ComFB is a competence protein from the Bacillaceae, and the sequence used here may be a single domain of it. The site is a mostly helical surface where arginines and histidines sit among leucines, a valine and a tyrosine.

Target: MTVFNMMEILAKEILDRHWDHLGMPCSCATCRNDVLALLLNALPPRYVSTEKGQMFVKAAALNEQFRVDLLQELYRAARAVAARPSHPLAGENGA

Starting antibody Fv: VH: EVKLVESGGGLVQPGGSLSLSCAASGFTFSNHWMTWVRQPPGKALEWLALIINLNYGSTTEYSASVKGRFTISRDNSQSILYLQMNALRAEDSATYYCTRADLDDLYLDYWGQGTTLTVSS VL: DIQMTQSPASLSVSVGETVTITCRATKNIGKTLAWYQQKQGRSPQLLVYAADKLADGVPSRFSGSGSGTQFSLRINSLQSEDFGNYYCQHESIQSMTFGGGTKLEIK

The predicted pose of the binder on its target:
Amino acid sequence: MTVFNMMEILAKEILDRHWDHLGMPCSCATCRNDVLALLLNALPPRYVSTEKGQMFVKAAALNEQFRVDLLQELYRAARAVAARPSHPLAGENGA
Amino acid sequence: EVKLVESGGGLVQPGGSLSLSCAASGFTFSNHWMTWVRQPPGKALEWLALIINLNYGSTTEYSASVKGRFTISRDNSQSILYLQMNALRAEDSATYYCTRADLDDLYLDYWGQGTTLTVSS
Amino acid sequence: DIQMTQSPASLSVSVGETVTITCRATKNIGKTLAWYQQKQGRSPQLLVYAADKLADGVPSRFSGSGSGTQFSLRINSLQSEDFGNYYCQHESIQSMTFGGGTKLEIK
């Protein structure tokens, strides 16, 4: 019996799609994971257990307002991580 | 079809103020991110400001050249974008374009015809 | 802010030639770059987005390439309607900076 939160898939897809547009000072795995964690914590979960349930959530994700809300929460999460990174940004080494 | 029509340009003295507006139609205005871009006569395009729409408000970004002097805002019920310009200088003389940013890739897919501002004594 | 440097500033060429215009960013921007055409007296129009994706309705003689800090717009078999100004633009929520432009003139 498998139940999972469909939002983990959708949030990862939108993060990966838009990462370069966010103007992040660092692109390391830690910064990416911090943004993803903040984004997921800001989104209501969408648990599914069937292929039909997955298709309903994917169809709802095509809704323009849902996409706008998701992108705006992504922007908010990215700004929060950029303002308070989990690691030092000094000495730049390429991010 | 998508249409953007700017208005409010004119002649202003240095130090003056002017408000531009952009009437939008043909799309769900409240779901789109909007920008202003200007072009001085014979010169390059310059991005000025971006406004995005959040569920409980709006978030704005500004270029360094206008931050603190210009304010971007929107009226979603009337589908109008605004640019309030204060403390105008001669270098603010330009054609001002209203533009729409693509939600996914942030390119500027629709542009108005522009409205012209001249700042001179 | 990220600066975008275009070259050449102007170019005089004949119909039928192939031209390449370049854009350099001061920081690695991945593929977050768009190209616009602006004909005299008109508003800019999108040609290429995401560095190498052709916008709908744009002739296939236009192509974009590059990533990181170096980008190019190529026009094969130049047509008379292709003369005008060309601009690159950074596709960033925090900085939508344009390049200085390239004027393409008929020789």

The effect of each mutation is inferred from a modelled interface, so structures and outcomes alike are computed, not measured. Binder residues are marked HC (heavy chain) or LC (light chain), and unmarked residues belong to the target. Numbering is sequential along each chain.

At the start, CDR-H2 lies against Gln72, Tyr75 and Arg76, the acidic CDR-H3 pairs with Arg17 and Arg67, and the light chain covers Asp20 to Leu22. Each design is built from and compared with the reference, the best design so far.

Q: What do HC Asn55→Phe and LC Ile93→Gly do?

A: Predicted affinity is lower, so the start remains the reference. HC Asn55 only grazes Asp69 and Gln72, whereas LC Ile93, in CDR-L3, rests on Leu22 and Tyr75 and shares a backbone hydrogen bond with His21. The variant has no reliable pose. Glycine removes a hydrophobic side chain and may loosen the loop, but either mutation could be responsible.

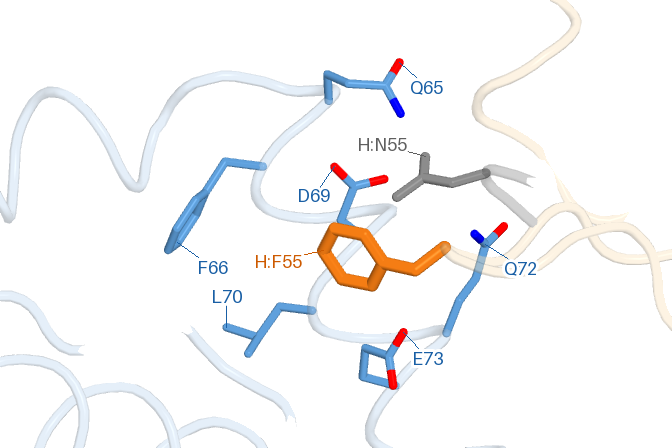
HC Asn55→Phe, laid onto the earlier pose near Asp69 and Gln72, with the old side chain gray, the new one orange and target residues blue. The close-ups each come from a single predicted structure, whose polar contacts are dashed; the text counts only contacts that most of the models share.

Q: What about HC Tyr56→Gln with LC Ser92→Thr?

A: The pair is computed to be favorable and becomes the reference. HC Gln56 gives up the tyrosine's hydrogen bond and packing with Arg76. LC Thr92 hydrogen-bonds to the His21 backbone, where serine made only slight contact, and HC Trp33 settles against Gln72. These gains may outweigh the loss.

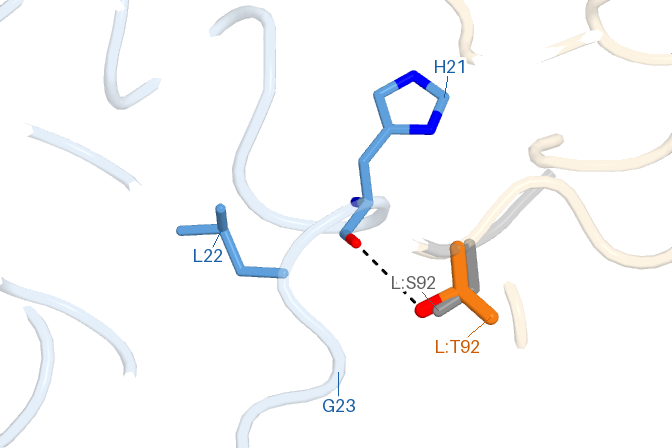
LC Ser92→Thr beside His21, Leu22 and Gly23.

Q: How do HC Leu54→Met and LC Ile93→Met fare?

A: Predicted affinity is about the same, and neither is kept. The flexible methionines reach further, HC Met54 adding Arg76 and LC Met93 adding packing against His18 and His21. HC Trp33 loses its packing on Gln72, which may offset that.

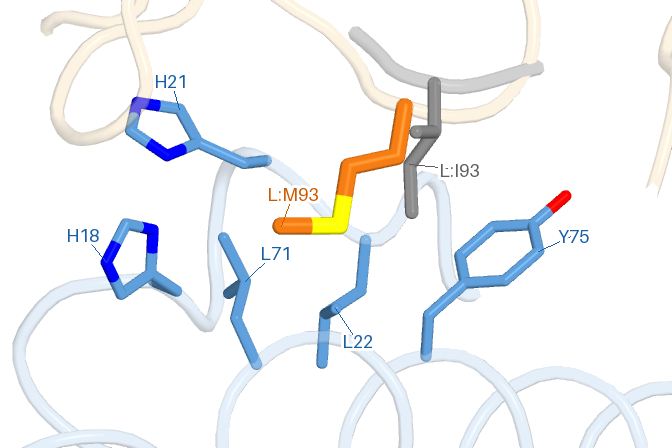
LC Ile93→Met among His18, His21, Leu22 and Tyr75.

Q: And HC Leu54→Phe with LC Thr32→Val?

A: This is computed to be neutral, so the reference stands. HC Phe54 extends its contact from Gln72 to Tyr75 and Arg76. In CDR-L1, valine covers Asp20 and His21 as threonine does, suggesting that the hydroxyl is dispensable.

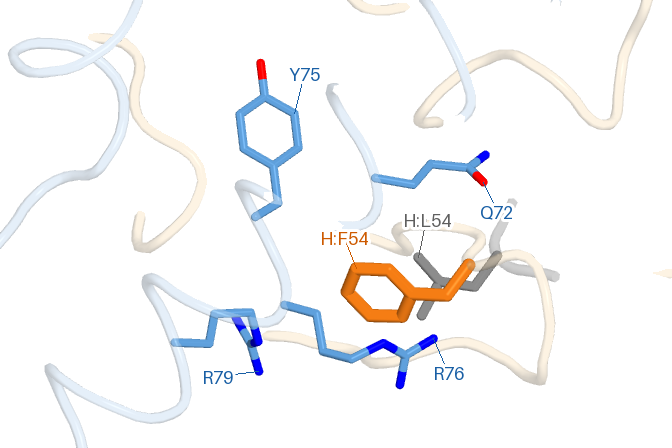
HC Leu54→Phe with Gln72, Tyr75, Arg76 and Arg79.

Q: What follows from HC Leu103→Gly and LC Ile93→Leu?

A: Predicted affinity is much lower, and both are dropped. No dependable pose emerges. Glycine removes the CDR-H3 side chain lying on Val68, while leucine changes the branching against Leu22 and Tyr75. Their effects cannot be separated.

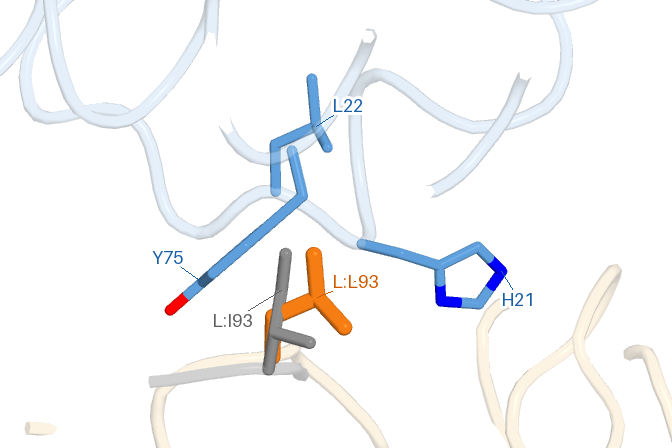
LC Ile93→Leu near His21, Leu22 and Tyr75.

Q: What does HC Gly57→Asp do alone?

A: Predicted affinity hardly moves, and glycine stays. This CDR-H2 position has no lasting contact beforehand, and aspartate only brushes Arg76.

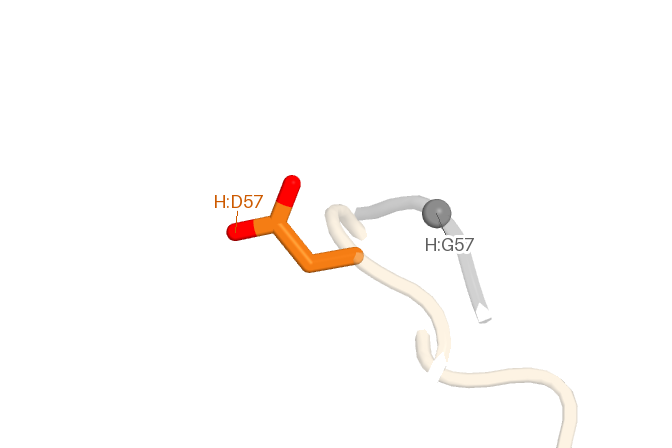
HC Gly57→Asp, with no target residue close enough to draw.

Q: How does HC Trp33→Phe fare?

A: Predicted affinity is higher, making this the reference. The CDR-H1 tryptophan hydrogen-bonds to Gln72 and leans on it, while phenylalanine lies against Tyr75. This single mutation earns the credit, probably because the smaller, nonpolar ring suits an aromatic neighbour.

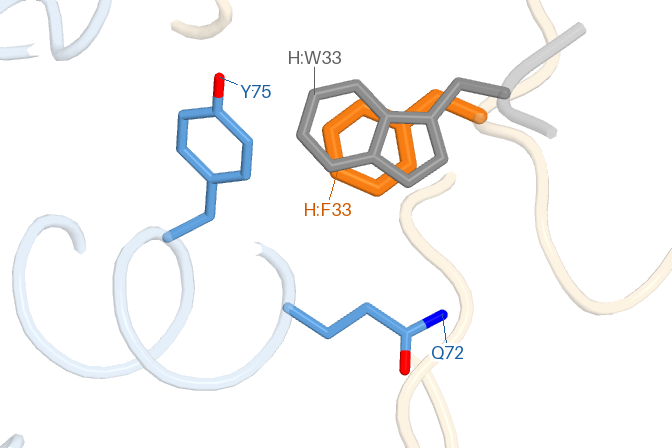
HC Trp33→Phe with Gln72 and Tyr75.

Q: What about HC Asp104→Pro and HC Asp105→Tyr?

A: They are computed to be strongly unfavorable and are discarded. In the reference, HC Asp104 forms a salt bridge with Arg67 and backbone hydrogen bonds to His18 and His21, while HC Asp105 pairs with Arg17. The variant cannot be placed with confidence. Losing both negative charges is a likely cause, and proline may also distort the loop.

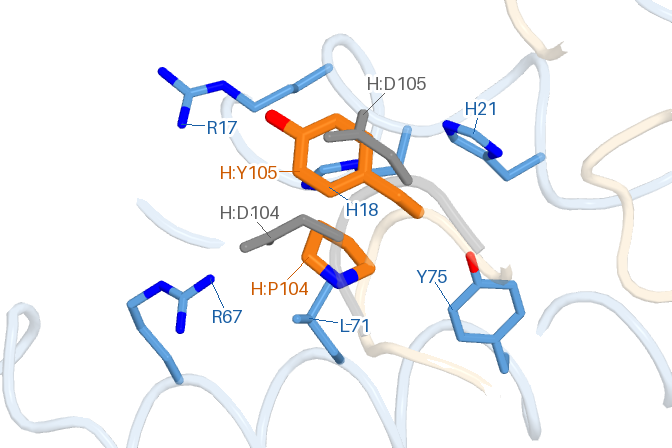
HC Asp104→Pro and HC Asp105→Tyr near Arg17, His18, His21 and Arg67.

Q: What comes of HC Leu54→Thr, HC Asp104→Glu and LC Leu33→Val?

A: The trio is computed to be favorable, and all three carry forward. Longer than aspartate, HC Glu104 bridges to Arg17 as well as Arg67, holds on to His18 and reaches Leu71. HC Thr54 retains Gln72 and Arg76, LC position 33 stays off the target, and HC Thr59 gains packing on Arg79. Glutamate's reach is a plausible explanation, though it is not tested alone.

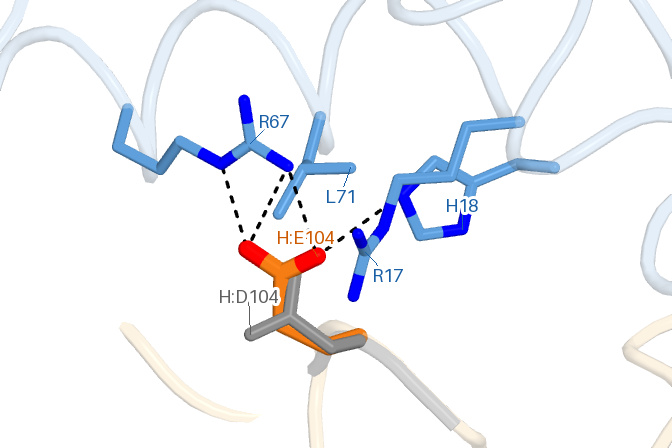
HC Asp104→Glu with Arg17, His18, Arg67 and Leu71.

Q: How does HC Gly57→Asp behave in this background?

A: It is computed to be neutral and is left out. Glycine and aspartate both merely skim Arg76.

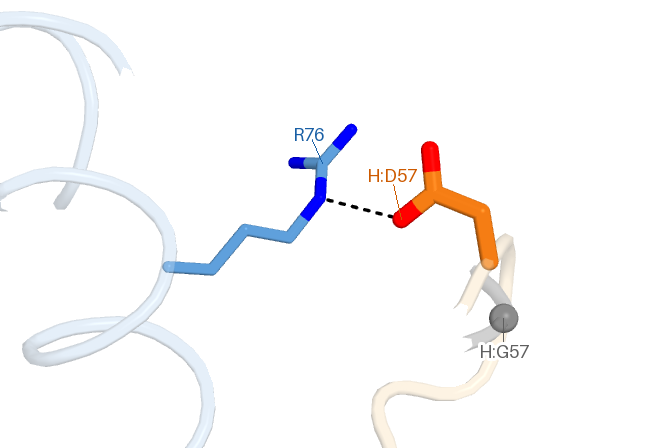
HC Gly57→Asp beside Arg76.

Q: And HC Glu104→Tyr with HC Asp105→Leu?

A: Predicted affinity is far lower, so the reference holds. There is no trustworthy pose to inspect. HC Asp105 only grazes His21 in this reference, so the lost salt bridges from HC Glu104 to Arg17 and Arg67 are the likelier cause.

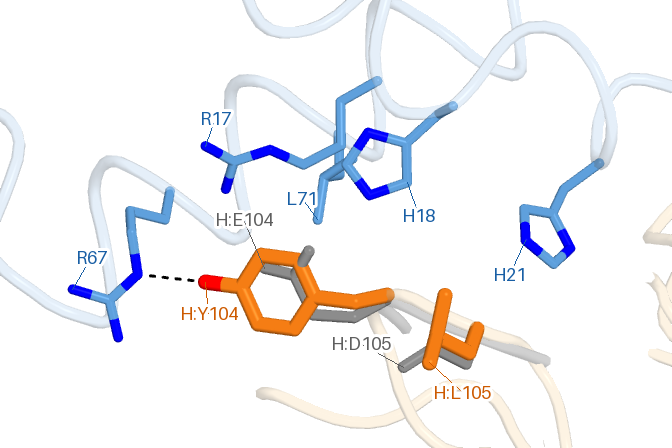
HC Glu104→Tyr and HC Asp105→Leu near Arg17, His21 and Arg67.

Q: What does HC Gln56→Lys do?

A: Predicted affinity is essentially unchanged, and glutamine stays. In this reference it rests against Arg76, whereas lysine makes only glancing contact with Glu73. The opposite charges form no salt bridge.

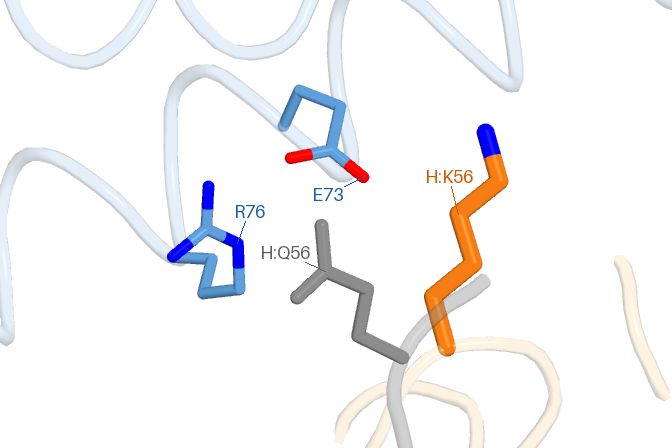
HC Gln56→Lys with Glu73 and Arg76.

Q: What about HC Ile52→Arg with LC Gln94→Met?

A: With higher predicted affinity, this becomes the reference. LC Met94 keeps the glutamine's contacts with Gly23 and Arg79. HC Ile52 scarcely meets Tyr75, but HC Arg52 lies against Arg79 despite their like charges. The pose shifts: HC Asn55 engages Gln72 and Arg76, and HC Gln56 hydrogen-bonds to the Gln72 backbone. These CDR-H2 contacts may more than repay the loss of those from HC Asn31 to Gln65 and Val68, and from HC Glu61 to Arg79.

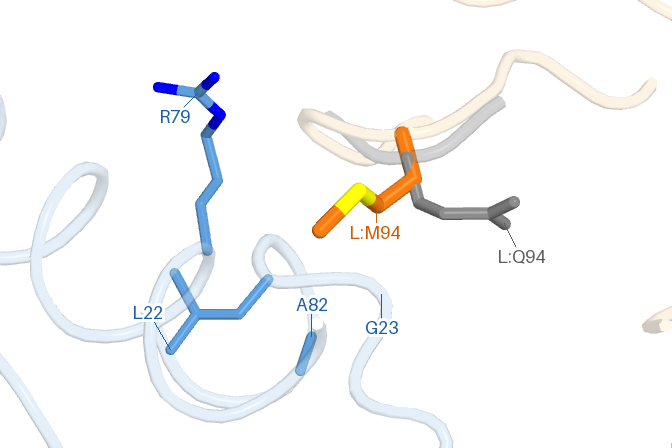
LC Gln94→Met with Leu22, Gly23, Arg79 and Ala82.

Q: What happens with the reversions HC Arg52→Ile and HC Glu104→Asp?

A: Together they are computed to be unfavorable, and neither is adopted. HC Ile52 has no stable contact, and HC Asp104 keeps Arg67 and meets His18 but loses Arg17 and Leu71. The pose shifts again, undoing the recent gains at HC Asn55 and HC Gln56. LC Met94 is still present, so it appears insufficient to hold that arrangement.

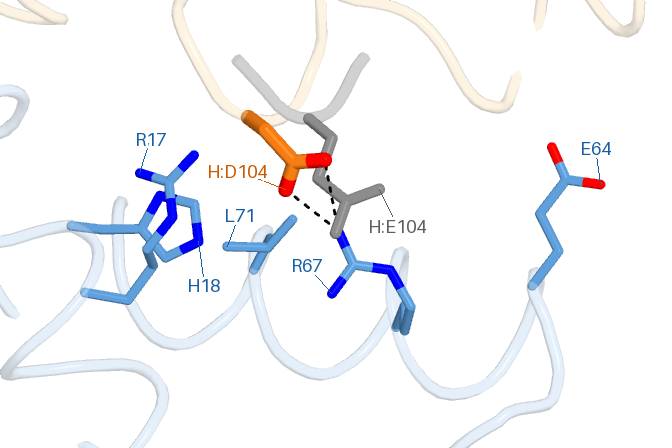
HC Glu104→Asp with Arg17, His18, Glu64, Arg67 and Leu71.

Q: How does HC Leu106→Phe fare?

A: Predicted affinity is much lower, and leucine stays. The ring keeps this CDR-H3 position's contact with His21 and adds Tyr75, but HC Phe33 loses Tyr75 and HC Gln56 loses a backbone hydrogen bond to Arg79. The extra bulk may crowd out better interactions.

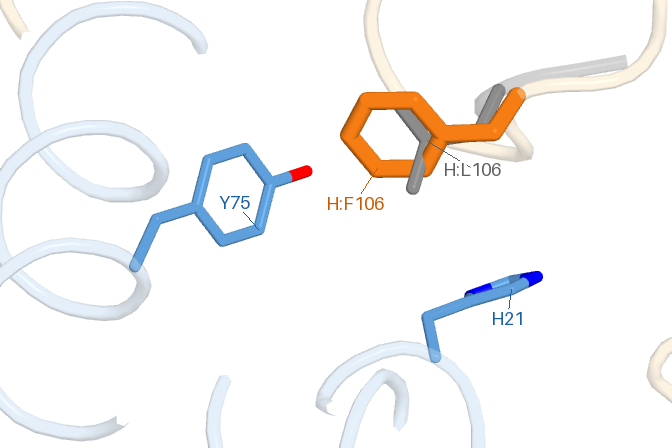
HC Leu106→Phe with His21 and Tyr75.

Q: What do HC Gly57→Asp and HC Asp102→Glu do together?

A: The pair is computed to be neutral and is not kept. HC Asp57 now forms a salt bridge with Arg76 where glycine has no contact, while HC position 102 stays off the target. Losses elsewhere, including HC Glu104 against Leu71, may cancel the gain.

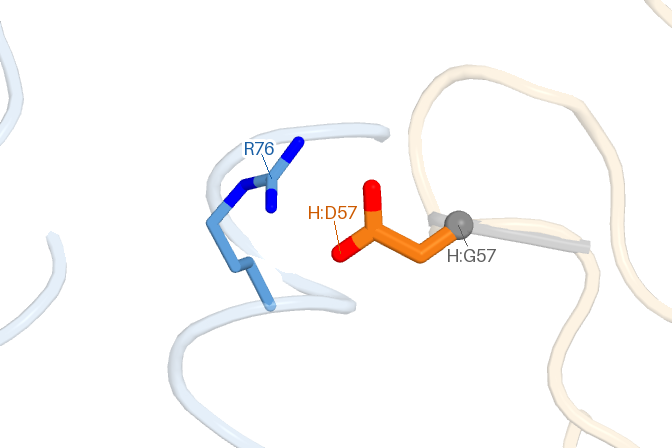
HC Gly57→Asp with Arg76.

Q: And HC Ala101→Val with HC Asp102→Glu?

A: Predicted affinity stays level, leaving the reference in place. Neither CDR-H3 position holds a contact before or after. HC Asp105 loses its bonds to Arg17 and His21 at no evident cost, perhaps because HC Glu104 also pairs with Arg17.

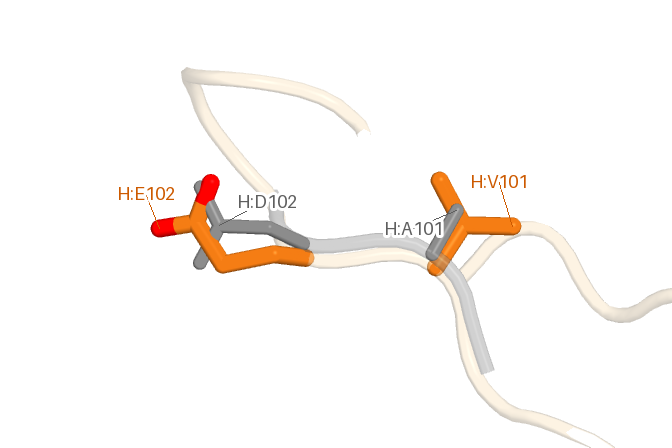
HC Ala101→Val and HC Asp102→Glu, with no target residue close enough to draw.

Q: What comes of HC Leu103→Met and LC Thr92→Tyr?

A: The combination is computed to be strongly unfavorable and is dropped. In the reference, HC Leu103 lightly touches Val68, Leu71 and Tyr75, and LC Thr92 sits against His21 and Gly23. Tyrosine may be too large there, but without a reliable pose neither mutation can be singled out.

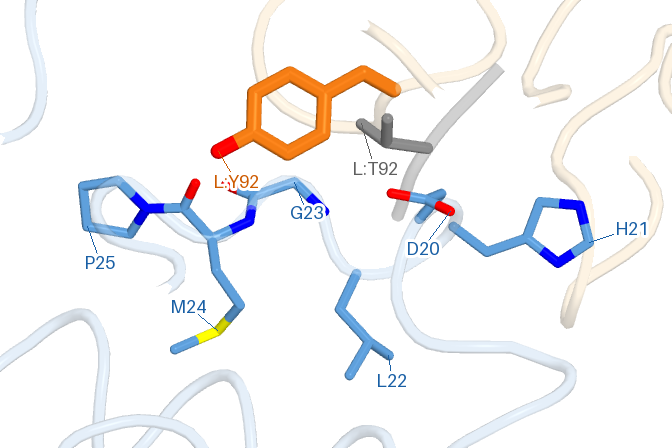
LC Thr92→Tyr, laid onto the earlier pose beside Asp20 through Pro25.

The best design is the one that introduces HC Arg52 and LC Met94. It also carries HC Trp33→Phe, HC Leu54→Thr, HC Tyr56→Gln, HC Asp104→Glu, LC Leu33→Val and LC Ser92→Thr. Its interface is confidently modelled, and its predicted affinity is far higher than at the start.

Final design: VH: EVKLVESGGGLVQPGGSLSLSCAASGFTFSNHFMTWVRQPPGKALEWLALIRNTNQGSTTEYSASVKGRFTISRDNSQSILYLQMNALRAEDSATYYCTRADLEDLYLDYWGQGTTLTVSS VL: DIQMTQSPASLSVSVGETVTITCRATKNIGKTVAWYQQKQGRSPQLLVYAADKLADGVPSRFSGSGSGTQFSLRINSLQSEDFGNYYCQHETIMSMTFGGGTKLEIK

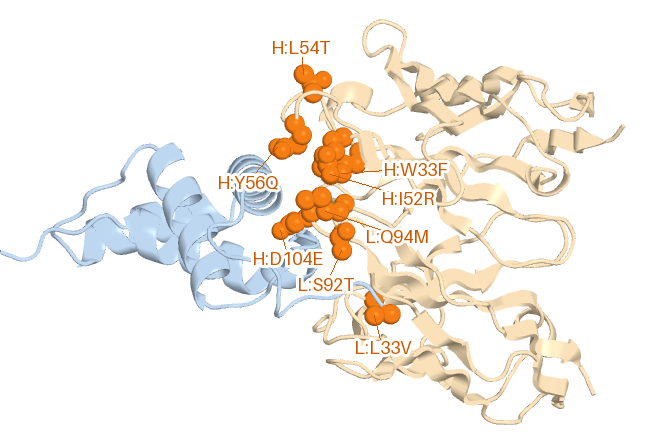
The final complex, with the target pale blue, the binder pale orange and side chains that differ from the start as orange spheres.

For this target, the predictions favor an acidic CDR-H3 facing Arg17 and Arg67, with HC Glu104 long enough to reach both. Around His21, Leu22 and Tyr75, they favor close packing from moderately sized side chains: HC Phe33, HC Leu106, LC Thr92 and LC Ile93, where methionine also appears tolerated. Along Gln72, Arg76 and Arg79, the preferred pose uses hydrogen bonds from the polar HC Asn53, HC Asn55, HC Gln56 and HC Thr59, with the long HC Arg52 and LC Met94 lying against Arg79.

HC position 54 accepts varied side chains, and an acid at HC position 57 brings no predicted gain. The predictions argue most clearly against removing both acids at HC positions 104 and 105 or enlarging HC Leu106 to phenylalanine. On the evidence of paired mutations only, they also discourage HC Phe55, glycine or methionine at HC position 103, LC Tyr92, and glycine or leucine at LC position 93.